Scientist: What is the target, and where does the binder sit?

Colleague: The target is FilI, a methanogenesis regulatory histidine kinase from Methanothrix harundinacea, or possibly one domain of it. The binder, a nanobody, is modelled against a patch of strand, loop and helix residues. All structures and binding changes here are computed, not measured.

Scientist: I number each chain sequentially, without an antibody scheme.

The target sequence is: RDRLLSASAAASYSLLVNYDIDQIIIDVLQLLGEAVEADRAYIFENQTVDGEVLMSQRYEWTKGEVEPQINNPVLQSLPYHPDSSTFYEIISRGRPYVGLVKDLPESERAYLAPQGIVSILIVPIFVEDRLWGFIGFDDCHRERFWSNGEISVLQVAAGSIGGAFIR

The starting nanobody is: DVQLVESGGGLVQPGGSLRLSCAASGFTFSRYHMGWFRQAPGKEREFIGAISTSGGSTYYADSEKGRFTISRDNSKNTLYLQMNSLRPEDTAVYYCAAVKYWTDYYEYDYWGQGTLVTVSS

Here is the predicted structure of the unmutated complex.
């Protein structure tokens, strides 16, 4: 917990004082990903096309030999499918999305399981009360338990990231 | 009608051991992750740990690692907490709870009424 609190504070400070947002976001993902011992950390950005909200992966950090997903075309302009999935409903209300992939609805398992994800945590990123996107963390090896303490700190970090995108 | 009923609490001397049970009915026990919580007088409810639906994964709060063991028997719809090396600070009402998510972030769906554990000389 002390590692994650320290990482979150450093990430927030870095986001405040630096101007190269793309490089800083990558550094922040590494800092947070290592602190929580995740296999991947990433950011998706939302866009609206003809009234439909789509998500696209914009940034990624991976641990060691874990296969990157940053160039996976399936993760670009991906619809939320709100009629068959509760994912959008959960995160659009500001609630973290967490669980074991084996316990998730088929619509979500279909694109999460091929990435090798066993346990996932998603924290929404809001910019001026709008769901801008989200930061996510994967465990590809274990049924990882995500504690309230970890999630709460990562929610603060997501707010700092959202603040940086305003600028 | 959903019920979680804890038992096995009581008075124990410091250094002693207790095994708590939580009997579940009214829902499909094997589809829920289970957790143990405690609440000492005047304090907030504290998460102790959790066990996955099959019992294949366990998680313990940092403060409780090494002394407490969570197990479950899905054939008996029963959750267990083995507590060893008990200290006066372990005095609390102990609760079992059921949830669908592998986390302690969300409010748990079902709660027991609690069983009192008193650790005193």
């Amino acid at each position: 917990r002390d590692r994650l609190l320290s990482a979150s504070a450093a990430a927030s400070y870095s986001l405040l004082v630096n101007y190269d947002i793309d490089q800083i976001i990558i550094d922040v993902l590494q800092l947070l990903g290592e602190a929580v011992e995740a296999d991947r950390a990433y950011i998706f950005e939302n866009q609206t096309v003809d009234g439909e909200v789509l998500m696209s992966q914009r940034y990624e950090w991976t641990k060691g030999e874990v296969e990157p997903q940053i160039n996976n075309p399936v993760l670009q302009s991906l619809p939320y499918h709100p009629d068959s999935s509760t994912f959008y409903e959960i995160i659009s209300r500001g609630r973290p999305y967490v669980g074991l992939v084996k316990d998730l609805p088929e619509s979500e398992r279909a694109y999460l399981a091929p990435q090798g994800i066993v346990s996932i945590l998603i924290v929404p990123i809001f910019v001026e009360d709008r769901l801008w996107g989200f930061i996510g963390f994967d465990d590809c090896h274990r049924e990882r338990f995500w504690s309230n303490g970890e999630i709460s700190v990562l929610q603060v970090a997501a707010g700092s990231i959202g603040g940086a995108f305003i600028r | 009608d959903v019920q979680l009923v804890e038992s096995g609490g009581g008075l124990v001397q410091p250094g002693g051991s207790l095994r708590l049970s939580c009997a579940a009915s009214g829902f499909t026990f094997s589809r829920y992750h289970m957790g143990w919580f405690r609440q000492a007088p005047g304090k907030e409810r504290e998460f102790i740990g959790a066990i996955s639906t099959s019992g294949g994964s366990t998680y313990y709060a940092d403060s409780e690692k090494g002394r407490f063991t969570i197990s479950r028997d899905n054939s008996k719809n029963t959750l267990y907490l083995q507590m060893n090396s008990l200290r006066p600070e372990d005095t609390a009402v102990y609760y079992c709870a059921a949830v669908k998510y592998w986390t302690d972030y969300y409010e748990y769906d079902y709660w027991g009424q609690g069983t009192l554990v008193t650790v005193s000389s």

What does S57K with Y59I do in CDR2?

Colleague: Predicted affinity falls sharply, so the starting design remains our baseline, the best design so far. Binder Ser57 hydrogen-bonds to target Glu143, and binder Tyr59 rests against target Phe145. Lysine might seem a good partner for glutamate, but the variant has no reliable pose. Losing the short hydrogen bond, the aromatic packing or both could be responsible.

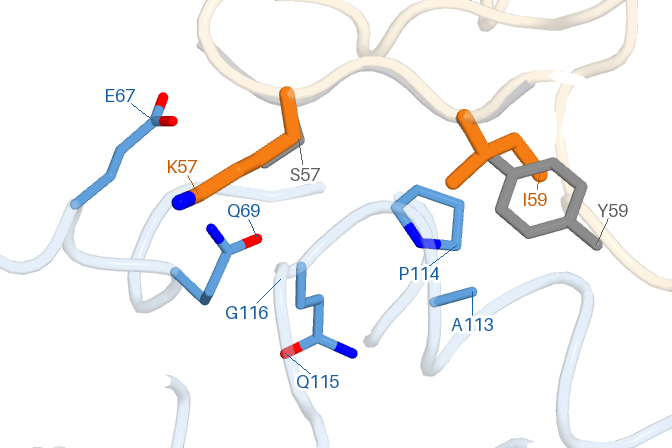
S57K and Y59I near target Glu67, Gln69 and Pro114, with the old binder overlaid on the new pose, old side chains gray, new ones orange and target residues blue. Here and below, any dashes link polar atoms that lie close in one sampled model; the text follows the consensus of the predictions, so the two can differ.

Scientist: And T103Y, in CDR3?

Colleague: It is computed to be strongly unfavorable and is dropped. Binder Thr103 packs against target Val98 and hydrogen-bonds to the backbone of target Trp146. With tyrosine, the binder's placement becomes uncertain. Both residues carry a hydroxyl, but the ring probably needs more room than the site offers.

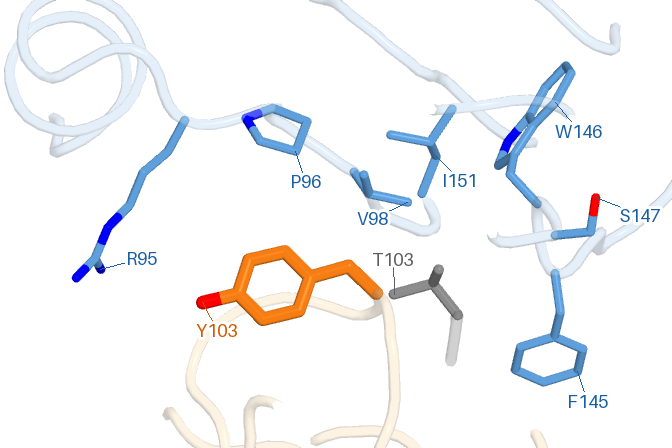
T103Y with target Val98, Phe145 and Trp146.

Scientist: What about V99S with K100Y, earlier in that loop?

Colleague: Predicted affinity rises, making this the baseline. Neither valine nor serine at binder position 99 holds a lasting target contact. Binder Lys100 has none either, whereas Tyr100 hydrogen-bonds to the backbone of target Asp103. That bond may help, but the two substitutions cannot be credited separately.

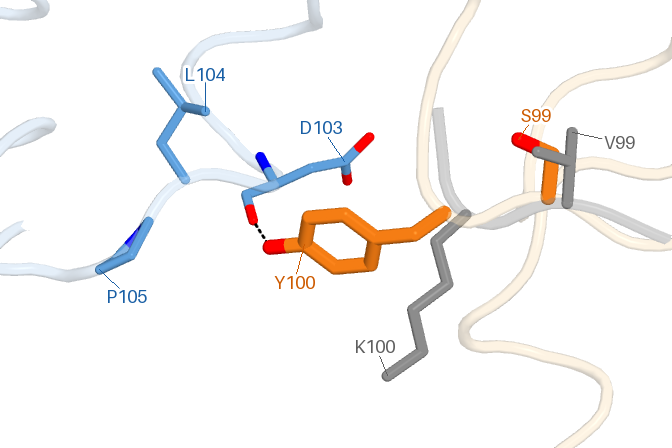
K100Y and V99S with target Asp103, Leu104 and Pro105.

Scientist: Suppose we combine A50S in CDR2, D62V in the framework and Y100K.

Colleague: Predicted affinity falls, and the baseline stands. Binder residue 50 grazes target Phe145 either way, and residue 62 has no persistent partner. The returning lysine loses tyrosine's bond to target Asp103. Binder His33 also loses its bond to Asp103, and binder Trp102 its bond to the target Glu143 backbone. New hydrogen bonds from binder Thr53 and Ser54 apparently do not compensate.

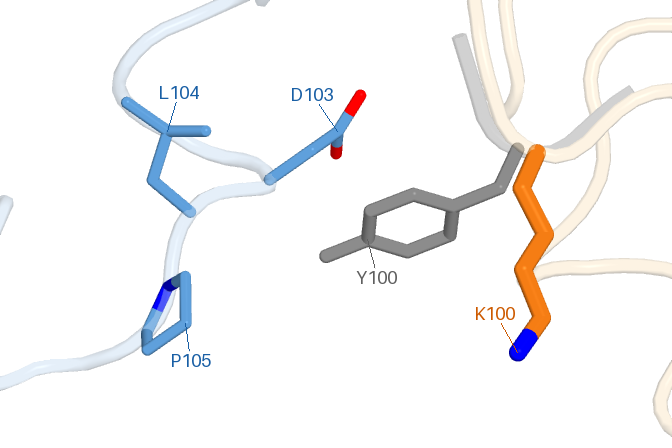
Y100K with target Asp103, Leu104 and Pro105.

Scientist: How does T103W fare?

Colleague: Predicted affinity drops steeply, so threonine stays. Its fit against target Val98 and the Trp146 backbone gives way to a complex with no dependable pose. Two large aromatics now behave alike, suggesting that space here is tight.

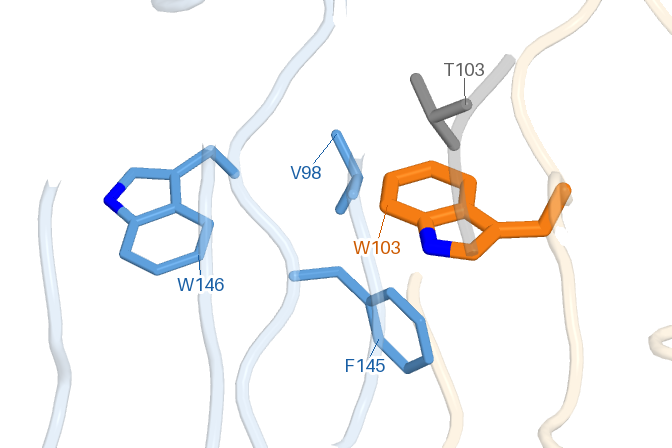
T103W with target Val98, Phe145 and Trp146, the old binder overlaid on the new pose.

Scientist: And Y100Q alone?

Colleague: That is computed to be favorable and joins the baseline. Binder Gln100 only brushes target Asp103, giving up tyrosine's backbone hydrogen bond. The contacts don't explain the gain, but they suggest that bond is dispensable.

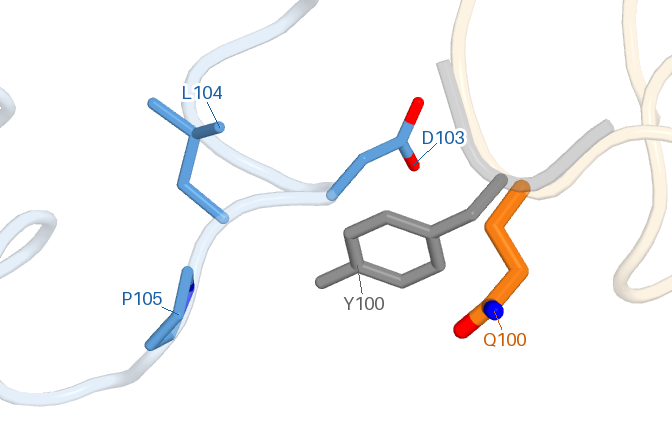
Y100Q with target Asp103, Leu104 and Pro105.

Scientist: What happens with T53D in CDR2, plus S99T and Q100K?

Colleague: Predicted affinity holds about level, and none is kept. Binder Thr53 hardly reaches target Lys102, while Asp53 forms a salt bridge with it. However, the new carboxylate also lies near target Asp103, so repulsion may offset attraction. Binder residue 99 still lacks a stable contact, residue 100 still skims Asp103, and binder Tyr106 loses its packing against target Arg95.

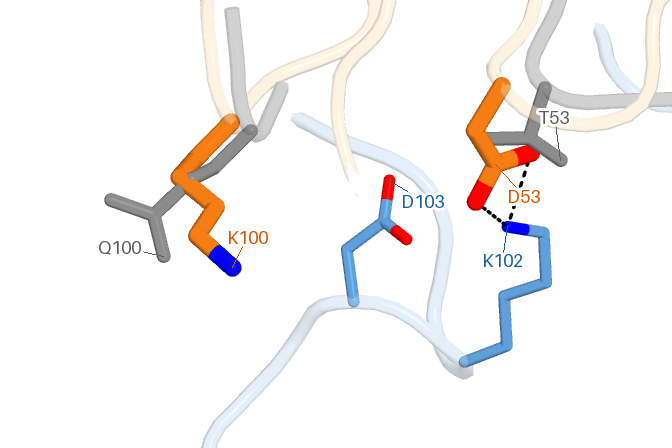
T53D and Q100K with target Lys102 and Asp103.

Scientist: What does W102M do in CDR3?

Colleague: It is computed to be highly unfavorable, so tryptophan remains. Binder Trp102 lies against target Leu100 and Phe145 and hydrogen-bonds to the Glu143 backbone. Methionine keeps Phe145 but trades the others for target Arg144 and a backbone bond with Trp146. Nearby contacts rearrange too, with binder His33 and Ser57 losing their hydrogen bonds. A flexible thioether probably cannot replace the broad, rigid indole that seats this loop.

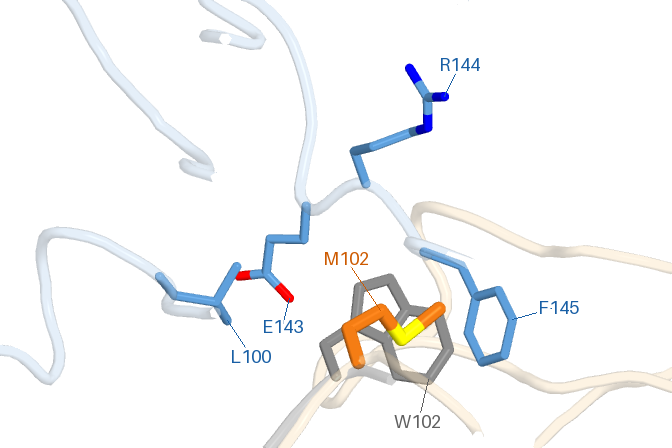
W102M with target Leu100, Glu143, Arg144 and Phe145.

Scientist: How about T53D, S54R and Q100K together?

Colleague: There is little change in predicted affinity, and the baseline holds. Binder Asp53 again pairs with target Lys102 while sitting near the negative Asp103. Binder Arg54, like the serine before it, finds no regular partner, and Lys100 is as marginal as glutamine. The added positive charges have no evident role at the interface.

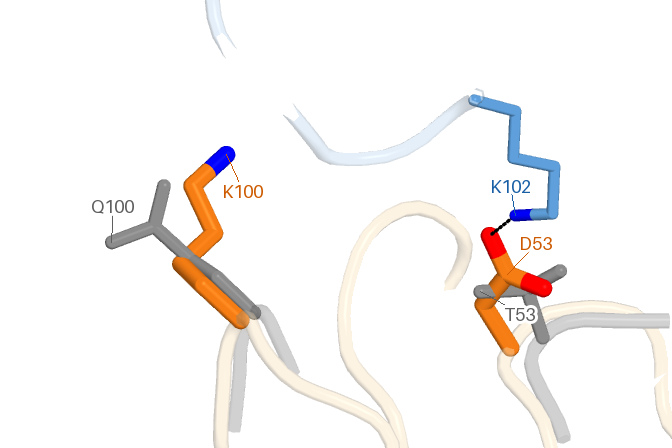
T53D and Q100K with target Lys102.

Scientist: And T53D with Q100P?

Colleague: Predicted affinity rises slightly, and both enter the baseline. Binder Asp53 gains the same salt bridge to target Lys102, with the same acidic neighbor. Pro100, like glutamine, only grazes target Asp103. Proline restricts the backbone and might steady CDR3, but this pair isolates neither substitution.

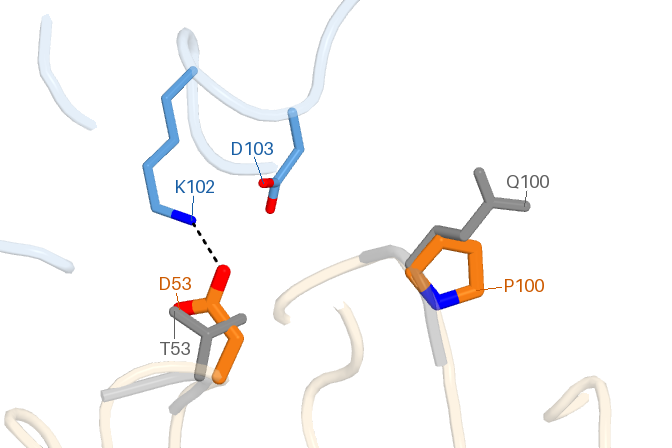
T53D and Q100P with target Lys102 and Asp103.

Scientist: What about R31S in CDR1 with P100Q?

Colleague: The pair is computed to be roughly neutral and is not adopted. Binder residue 31 has no consistent contact in either form, and residue 100 stays peripheral. Elsewhere, binder Tyr105 loses its hydrogen bond to target Gln155, and binder Asp62 approaches the like-charged target Asp2. This cautions against giving proline much credit over glutamine.

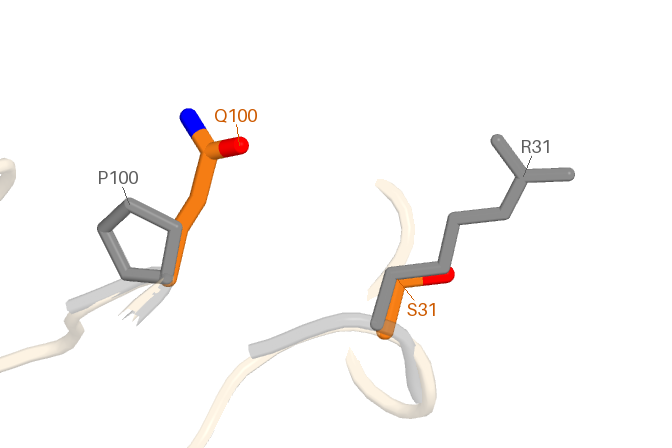
P100Q and R31S, with no target residue near enough to draw.

Scientist: How does Y105L in CDR3 compare?

Colleague: Predicted affinity is about unchanged, and the baseline keeps tyrosine. Leucine preserves the packing against target Pro96 and Ile151 but loses the Asn148 contact and the Gln155 hydrogen bond. Hydrophobic packing may be this position's main job, although a new bond from binder Tyr59 to target Arg1 could mask a loss.

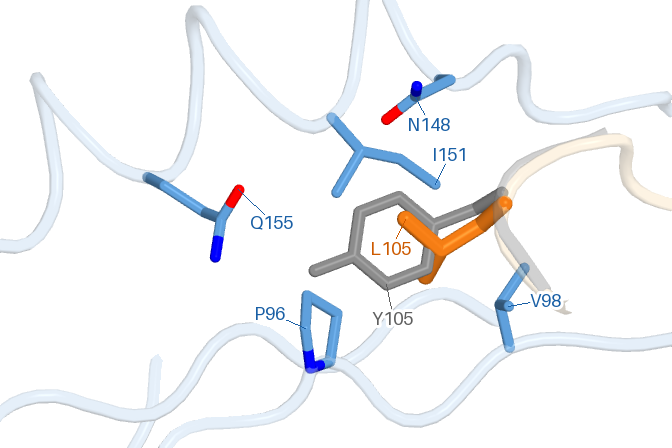
Y105L with target Pro96, Asn148, Ile151 and Gln155.

Scientist: And S52E in CDR2?

Colleague: It makes little difference to predicted affinity and is left out. Binder Ser52 lightly touches target Glu143, so glutamate puts two negative charges together. Binder Ser57 loses its bond to Glu143, and some packing against target Phe145 and Ser147 disappears. Those changes look costly, so the contacts don't account for the tolerance.

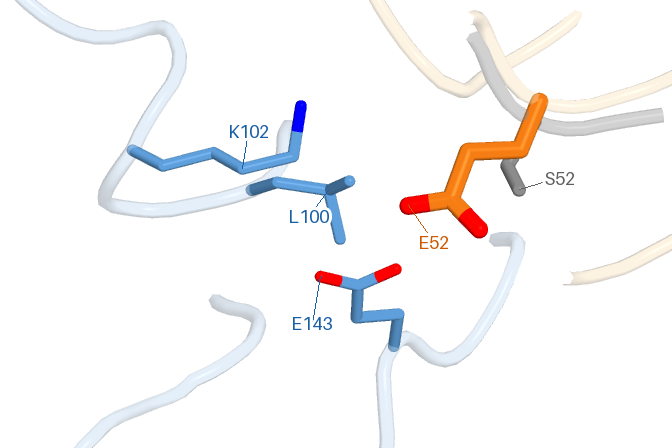
S52E with target Leu100, Lys102 and Glu143.

Scientist: What comes of A50V, D62V and P100K?

Colleague: The combination is computed to be unfavorable and is set aside. Binder Val50 meets target Phe145 as alanine does, Val62 loses aspartate's faint contact with target Arg1, and Lys100 brushes target Asp103 as proline does. These small differences identify no cause. The earlier variant changing the same three positions also lowers predicted affinity, but neither separates their effects.

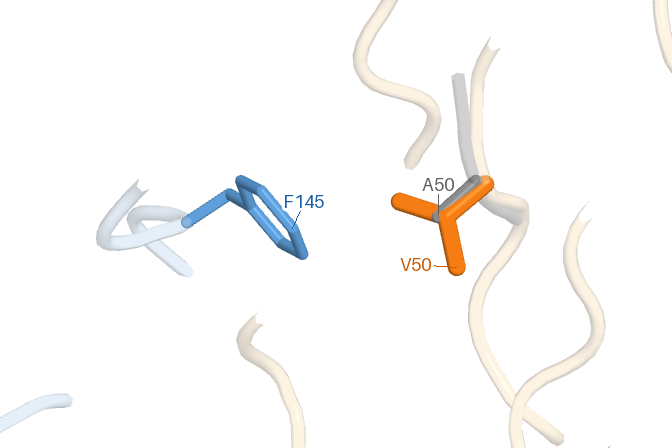
A50V with target Phe145.

Scientist: Which design comes out best overall?

Colleague: The one carrying T53D, V99S and K100P relative to the start, with predicted affinity far above the starting design's.

Its sequence is: DVQLVESGGGLVQPGGSLRLSCAASGFTFSRYHMGWFRQAPGKEREFIGAISDSGGSTYYADSEKGRFTISRDNSKNTLYLQMNSLRPEDTAVYYCAASPYWTDYYEYDYWGQGTLVTVSS

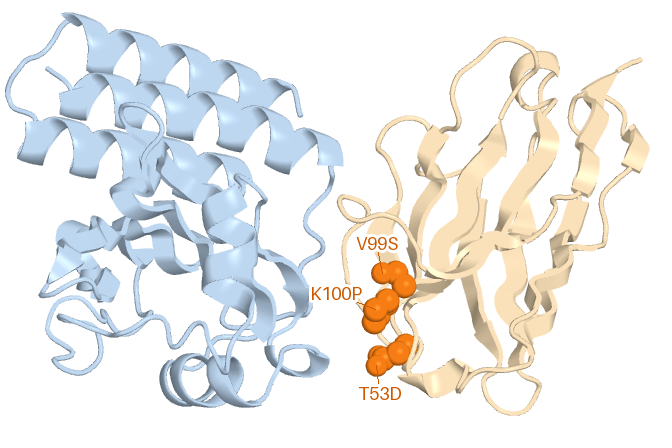
The final complex, with the target pale blue, the binder pale orange and side chains that differ from the start as orange spheres.

Scientist: So what does this target want from a binder?

Colleague: The predictions favor an interface built around target Phe145, surrounded by binder Phe47, Ala50, Tyr59, Trp102 and Asp104. The clearest preferences in the binder are a broad aromatic at 102 and a small, hydrogen-bonding threonine at 103. Position 105 accepts tyrosine or leucine against target Pro96 and Ile151. Binder Tyr106 covers target Arg95 and Val98, while binder His33 and Ser57 bond to target Asp103 and Glu143, respectively, though none of these three is varied alone.

At the binder's edge, the predictions favor glutamine over tyrosine at 100, with proline apparently comparable to glutamine. Ser99 and Asp53 accompany predicted gains, but their individual contributions are unresolved. They argue against bulky aromatics at 103, methionine at 102, S57K with Y59I, and replacing Ala50 alongside D62V and lysine at 100.